# Mutating a minibinder against a VOC domain-containing protein

The starting design is a 69-residue minibinder that rests a loop, the beginning of its helix and part of its sheet against a VOC domain-containing protein.

Target sequence, possibly one domain of the protein: MREDGKIDYVEFPGGDMAATKAFYGQAFGWTFQDYGPDYQAFNEGLDGGFHADAAEAAPQPLVILYAHDLEAMEGKVRAAGGTIVRPIFAFPGGRRFHFRDPAGNELAVWSEG

Starting design: GEIYEIEVPARDKRGDPTYVWIFEVEGDEVTLLGVRAADSPELLPIYATPPFKRLYDRAMAKLQEILAQ

Predicted structure:
Amino acid sequence: MREDGKIDYVEFPGGDMAATKAFYGQAFGWTFQDYGPDYQAFNEGLDGGFHADAAEAAPQPLVILYAHDLEAMEGKVRAAGGTIVRPIFAFPGGRRFHFRDPAGNELAVWSEG
Amino acid sequence: GEIYEIEVPARDKRGDPTYVWIFEVEGDEVTLLGVRAADSPELLPIYATPPFKRLYDRAMAKLQEILAQ
Repeated sequence: MREDGKIDYVEFPGGDMAATKAFYGQAFGWTFQDYGPDYQAFNEGLDGGFHADAAEAAPQPLVILYAHDLEAMEGKVRAAGGTIVRPIFAFPGGRRFHFRDPAGNELAVWSEG
Repeated sequence: GEIYEIEVPARDKRGDPTYVWIFEVEGDEVTLLGVRAADSPELLPIYATPPFKRLYDRAMAKLQEILAQ
């Protein structure tokens, strides 16, 4: 059961997706679910995916938290000293926002609705 | 390959938007090219959360029905 503020999902930049899949498959035995040329999903202890977003210049692993009420959580992040770097946006199956914590790390929070 | 646009309507009990799933089919190979809301030309980001996977499965099932005819 998903709980507010818990780590729920991880995304990695995919880079050369074929090479990335080959590496994790060979080194760790990972297998993938294919959602097109830009997304390979996995569940290897935690749900996650590789996103081949060529628009991102300096890709880093993205830890994604969960919240039932995304607007309320956005407010909590601001009140605690975080900065919203991508406001709430929709995608098929949910919504999310991205924030930067006081240490400078970028994370996201997602919700079904 | 041939391009198919598969419309998946909102679920009966939730207010999910209707999405159009864009697939390319070549022989036995199916590739997801993108997803957009039915009322927008803009492709949406793809994140494989459990709800996304359920919507994808519905879109793929509809595509497979079409291809079987």

In the binder's loop, residues 45 to 49 lie against aromatic side chains that include target Y35, Y39, F89, F91 and W110. From the helix, binder F52, K53 and Y56 gather around target Y35, while binder Y19, W21 and V35 reach target P92 from the sheet. Below, residues belong to the binder unless marked as the target's.

All structures and binding effects here come from computation, not measurement. Each trial mutates the incumbent, the best design so far, and its mutations carry forward only if it becomes the new incumbent.

## Trial 1: Y56E

Q: With Y56E, is predicted binding tightened or loosened?

A: Loosened, by the look of it. Y56 lies against target Y35, whereas the glutamate variant cannot be placed reliably on the target. Trading an aromatic ring for a shorter, charged side chain plausibly removes useful packing.

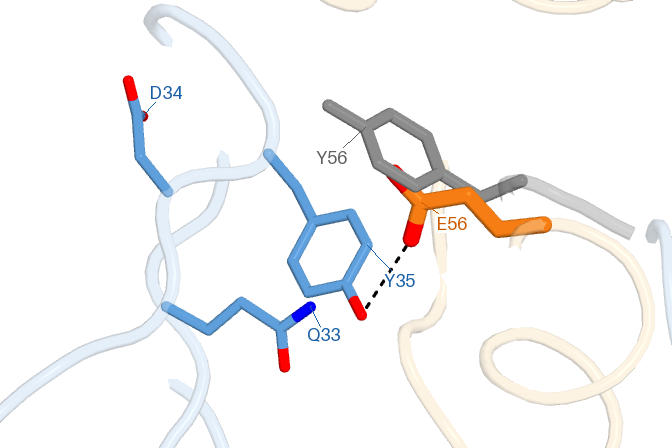
Y56E beside target Q33, D34 and Y35, with the old side chain gray, the new one orange and target residues blue. Throughout, dashed lines are the polar contacts of just the one model drawn; a bond that most other predictions lack is treated as absent in the text.

## Trial 2: P50E

Q: How does modelled binding shift, if at all, with P50E?

A: It doesn't shift appreciably. At the start of the helix, P50 rests against target R2. Glutamate offers a complementary charge but only grazes that arginine, so the incumbent stands.

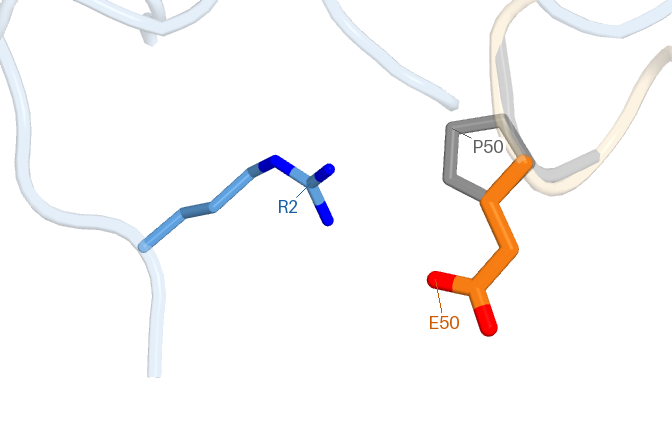
P50E beside target R2.

## Trial 3: W21F, Y47F and P50E

Q: Is it correct to say that W21F, Y47F and P50E together outperform the incumbent in predicted binding?

A: Yes, by a wide margin, and this variant becomes the incumbent. In the loop, F47 keeps the tyrosine's contacts with target F91 and R96 but exchanges target E11, H51 and F89 for target Y9, I64 and W110. Shedding the hydroxyl may let the ring settle among these less polar neighbours.

E50 now forms a salt bridge with target R2, while F21 leaves target P92 and A48 loses its backbone hydrogen bond to target Y9. P50E alone makes little difference, and no single mutation can take the credit.

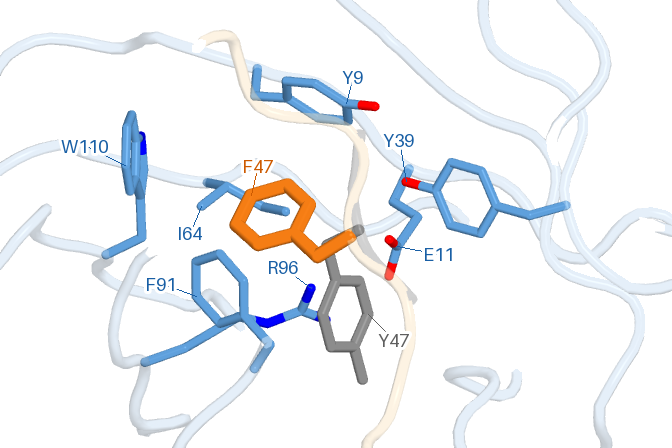
Y47F among target Y9, E11, I64, F91, R96 and W110.

## Trial 4: I46V

Q: Does I46V leave predicted binding intact?

A: No, it impairs it. Valine keeps this loop position against target Y39 and adds a backbone hydrogen bond to target H51. However, P45 leaves target E56, and K53 loses its hydrogen bond to target Q33, suggesting that one carbon fewer alters how the binder sits.

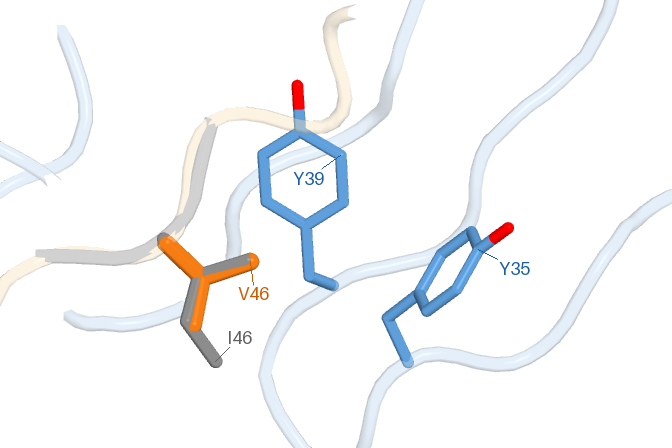
I46V beside target Y35 and Y39.

## Trial 5: A48L

Q: Does A48L tighten or loosen modelled binding?

A: It loosens it greatly. A48 fits against target Y35 and Y39, and leucine reaches further, to target Q40 and A41. Yet F47 loses target Y9 and I64, and L32 loses target Y35. The added bulk seems to push the loop out of its seat.

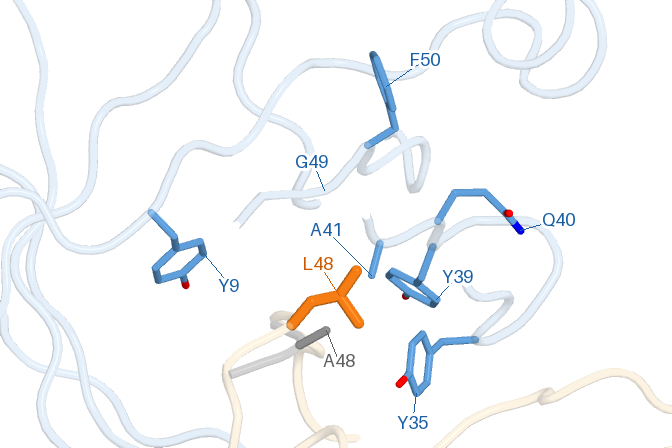
A48L among target Y9, Y35, Y39, Q40 and A41.

## Trial 6: L32M, F47I and A48F

Q: Can you tell how predicted binding shifts with L32M, F47I and A48F?

A: It shifts sharply downward. M32 lacks leucine's contact with target Y35, and I47 gives up target Y9, I64 and W110 while picking up target F89. F48 adds target H51, but I46 and F52 lose their contacts with target tyrosines. Moving bulk from position 47 to 48 may spoil the fit, though the three effects cannot be separated.

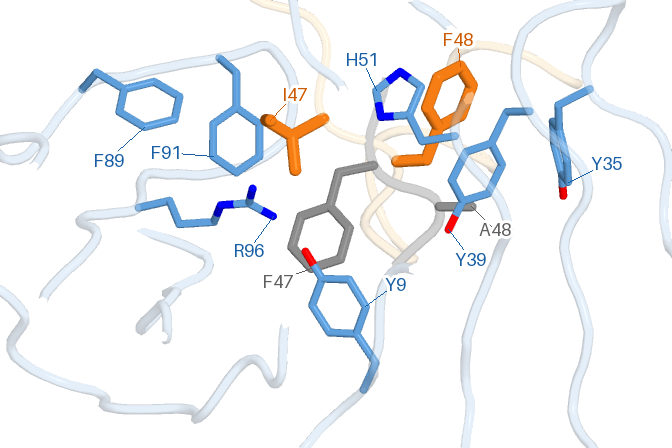
F47I and A48F among target Y35, Y39, H51, F89, F91 and R96.

## Trial 7: K53F

Q: Is K53F expected to outperform the incumbent in binding?

A: No, it is expected to underperform badly. K53 lies along target Y35 and hydrogen-bonds to target Q33. Phenylalanine touches target Y35, Y39 and A41 but cannot make that bond. As with A48L, F47 loses target Y9 and I64, so a ring here may also displace the loop.

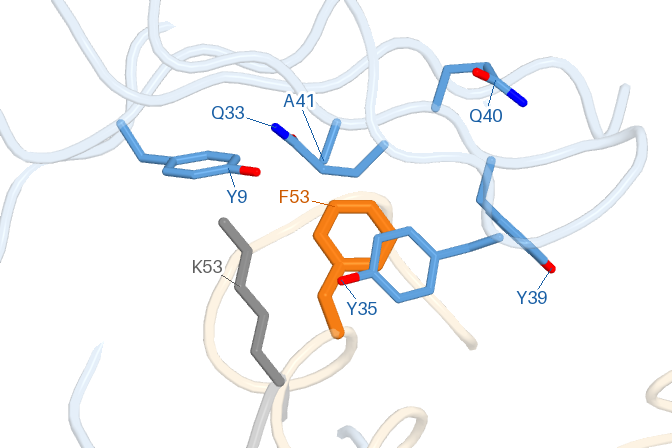
K53F among target Q33, Y35, Y39 and A41.

## Trial 8: F47V, A48G and P51S

Q: Do F47V, A48G and P51S leave computed binding intact?

A: No, they impair it. V47 retains only target F91 and R96. G48 exchanges alanine's packing for backbone hydrogen bonds to target Y9 and Y39, and S51 adds one to the backbone of target G93. The new bonds apparently fail to repay the lost nonpolar contact.

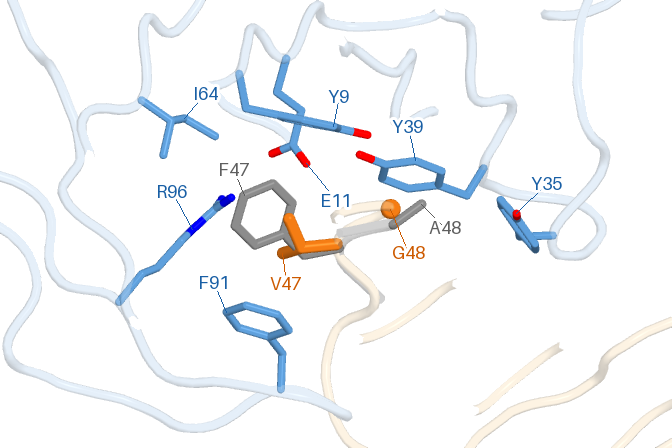
F47V and A48G among target Y9, Y35, Y39, I64, F91 and R96.

## Trial 9: K53Y

Q: With K53Y, is predicted binding tighter or looser?

A: Looser, it appears. Tyrosine stays against target Y35 but hydrogen-bonds to target N43 instead of target Q33, and T49 loses target F91. Its polar tip may explain why it costs less than phenylalanine, although neither ring matches the flexible lysine.

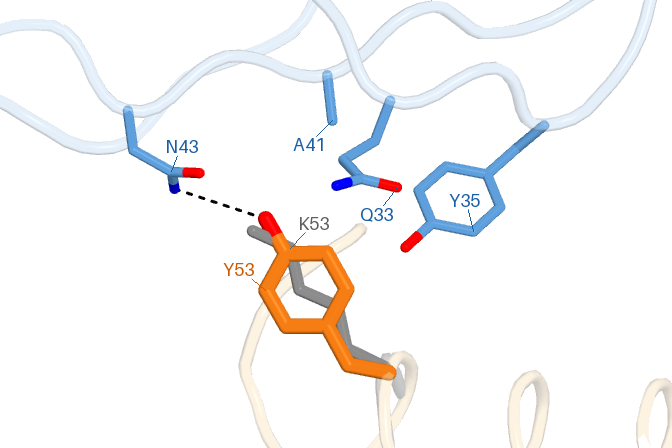
K53Y beside target Q33, Y35, A41 and N43.

## Trial 10: K13H, T49L and P51Y

Q: How, if at all, do K13H, T49L and P51Y shift modelled binding?

A: Far downward. In the incumbent, T49 and P51 both touch target W110, while K13 has no steady partner. The variant has no trustworthy placement, so crowding by the larger residues at 49 and 51 is only a possibility.

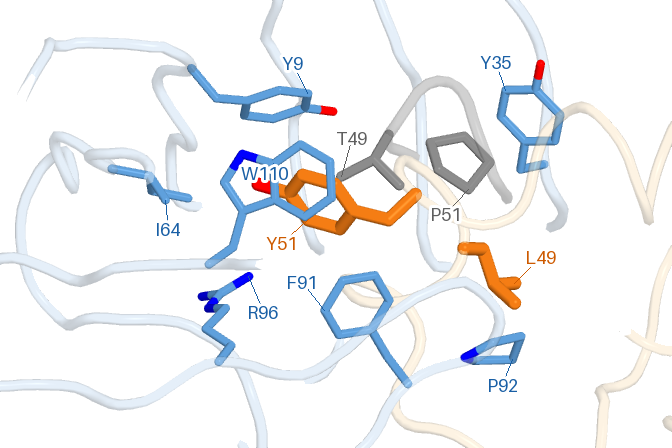
P51Y and T49L laid onto the earlier design's pose, near target F91, P92 and W110.

## Trial 11: A37F

Q: Is it fair to say that A37F outperforms the incumbent in predicted binding?

A: Yes, and it becomes the incumbent. On the third strand, A37 makes no lasting target contact, whereas phenylalanine reaches target A90. Y19 also gains a hydrogen bond to the backbone of target G93, though P45 leaves target E56. The ring seems to widen the interface without crowding its centre.

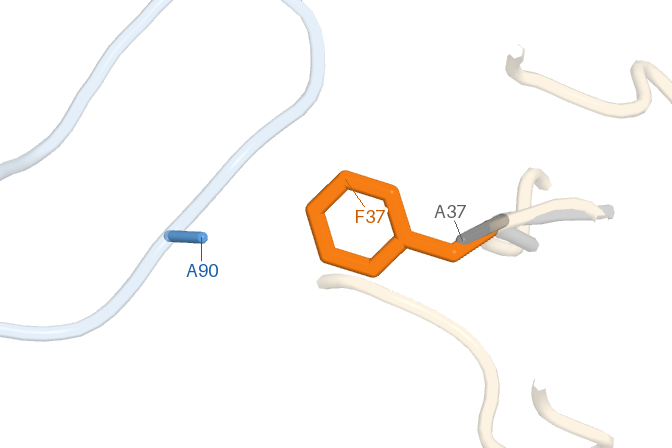
A37F beside target A90.

## Trial 12: F37L, I46V and F52L

Q: Does modelled binding stay intact with F37L, I46V and F52L?

A: No, it suffers severely. L37 loses target A90, and L52 merely brushes target P92, where F52 meets both target Y35 and P92. Position 46 moves from target Y39 to target F91, G93 and W110, suggesting that the three smaller side chains together let the binder slip into another pose.

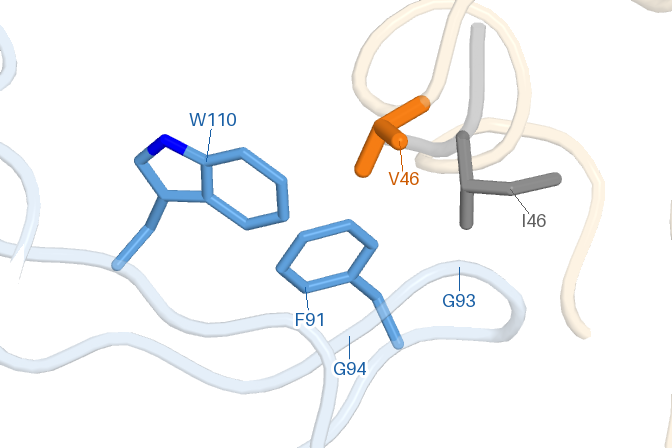
I46V with the old binder laid onto the new pose, near target F91, G93, G94 and W110.

## Trial 13: I46L, P51Q and K53S

Q: Do I46L, P51Q and K53S tighten or loosen predicted binding?

A: They loosen it greatly. Beforehand, I46 meets target Y39, P51 meets target G93 and W110, and K53 meets target Q33 and Y35. With all three changed, no dependable pose emerges, so contacts cannot identify the cause.

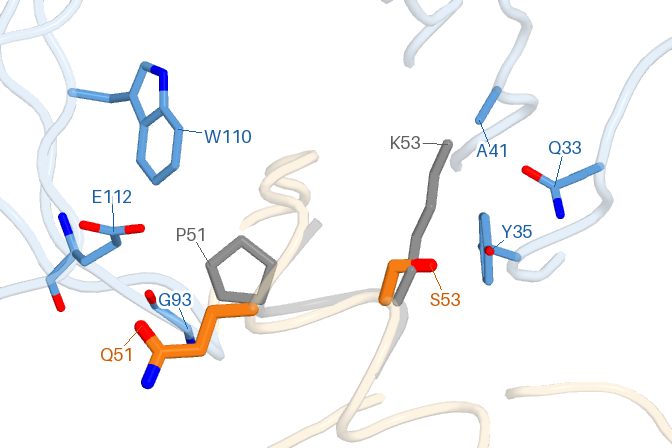
K53S and P51Q laid onto the earlier design's pose, near target Q33, Y35, G93 and W110.

## Trial 14: F47V

Q: What shift in computed binding, if any, comes with F47V alone?

A: A downward one. Valine keeps target Y9 and F91 but loses target I64, R96 and W110. Although A48 and T49 gain contacts with target Y9, the short side chain probably underfills the space the ring occupies.

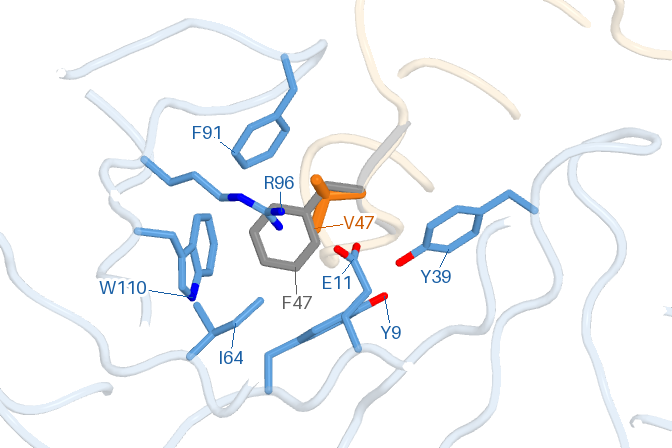
F47V among target Y9, I64, F91, R96 and W110.

## Trial 15: Y19G, E50D and L55A

Q: Are Y19G, E50D and L55A together predicted to outperform the incumbent?

A: No, they underperform. G19 and A55 both lose target P92, and the bond from Y19 to target G93 disappears. D50 keeps the salt bridge to target R2 but sits near the like charge of target D47. Lost packing or repulsion could be responsible, despite new contacts from A10 and R11 to the target's loop.

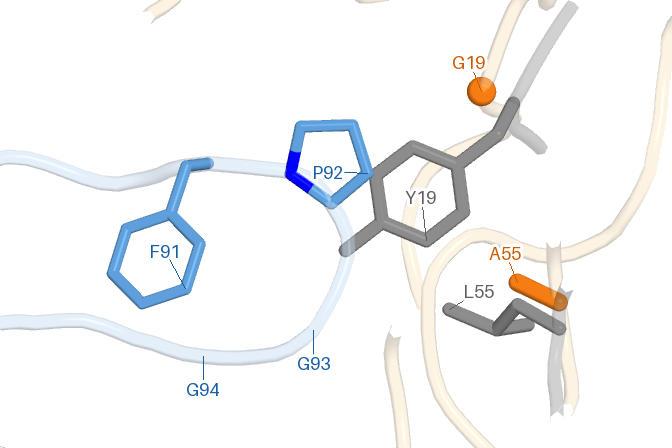
Y19G and L55A beside target F91, P92, G93 and G94.

## Trial 16: F52I

Q: Does F52I leave predicted binding intact?

A: No, it impairs it heavily. F52 spans target Y35 and P92, while isoleucine reaches only the proline. T49 also loses target F91, and K53 its bond to target Q33. The ring probably braces the helix between the two sides of the site.

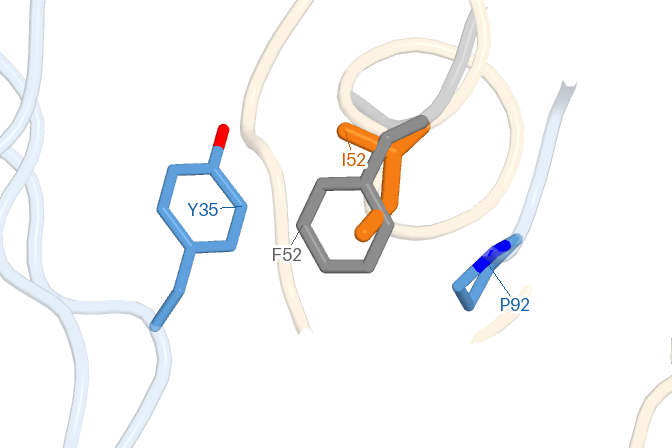
F52I with target Y35 and P92.

## Trial 17: P45F, A48F and K53E

Q: With P45F, A48F and K53E, is modelled binding tightened or loosened?

A: Loosened, and by a lot. F45 adds target F91 and R96 to the proline's contact with target F89, and F48 keeps alanine's partners. But E53 hardly reaches target Y35 and lacks the bond to target Q33, while Y19, F37 and I46 each lose a contact. The loop may be overfilled, though the charge reversal could also matter.

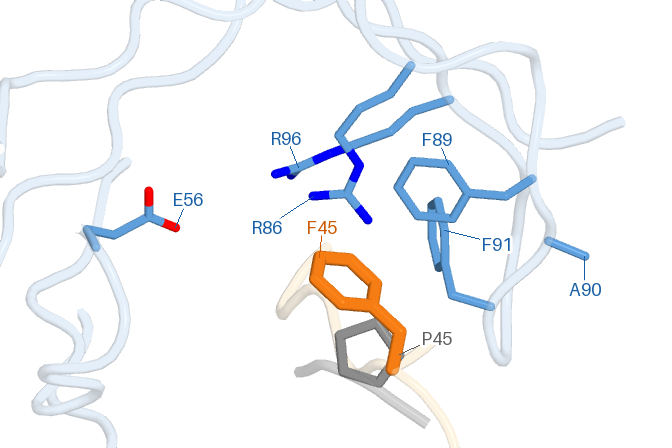
P45F near target F89, A90, F91 and R96.

## Trial 18: P17I

Q: How does predicted binding shift, if at all, with P17I?

A: It shifts upward, and the variant becomes the incumbent. Neither residue at this second-strand position touches the target steadily, so direct contact does not explain the gain. Elsewhere, K13 reaches target G113, R14 meets target R95 despite their like charges, and A48 regains its backbone bond to target Y9. Removing proline may let the strand and neighbouring loop adjust.

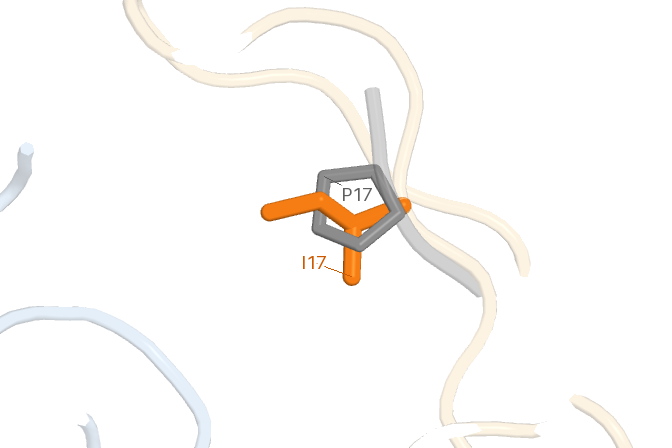
P17I, with no target residue close enough to be drawn.

## The resulting design: P17I, W21F, A37F, Y47F and P50E

The best design overall carries these five mutations and is predicted to bind far better than the start, with a confidently modelled interface.

Final sequence: GEIYEIEVPARDKRGDITYVFIFEVEGDEVTLLGVRFADSPELLPIFATEPFKRLYDRAMAKLQEILAQ

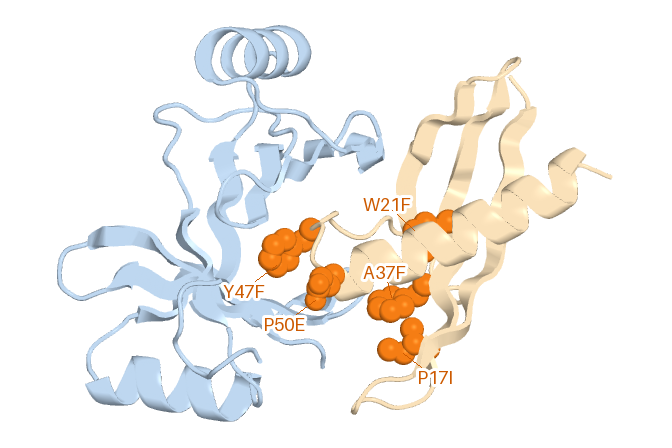
The whole final complex, with the target pale blue, the binder pale orange and side chains that differ from the start as orange spheres.

## What this target wants from a binder

The predictions favor a closely fitted, largely nonpolar loop and helix. Phenylalanine at 47 fills the space among target Y9, I64, F91, R96 and W110, and phenylalanine at 52 bridges target Y35 and P92. Around target Y35 and Y39, the preferred residues are isoleucine at 46, a small alanine at 48, a flexible lysine at 53 and tyrosine at 56.

Further out, they favor phenylalanine at 37 and isoleucine over proline at 17. Support for Y19, F21, T49, E50, P51 and L55 is less certain because it comes only from combined mutations.

The predictions disfavor bulk at 48, rings at 53, glutamate at 56 and smaller aliphatic residues at 47 or 52. Extra contacts at one position appear to be a poor trade when they unseat the central phenylalanines.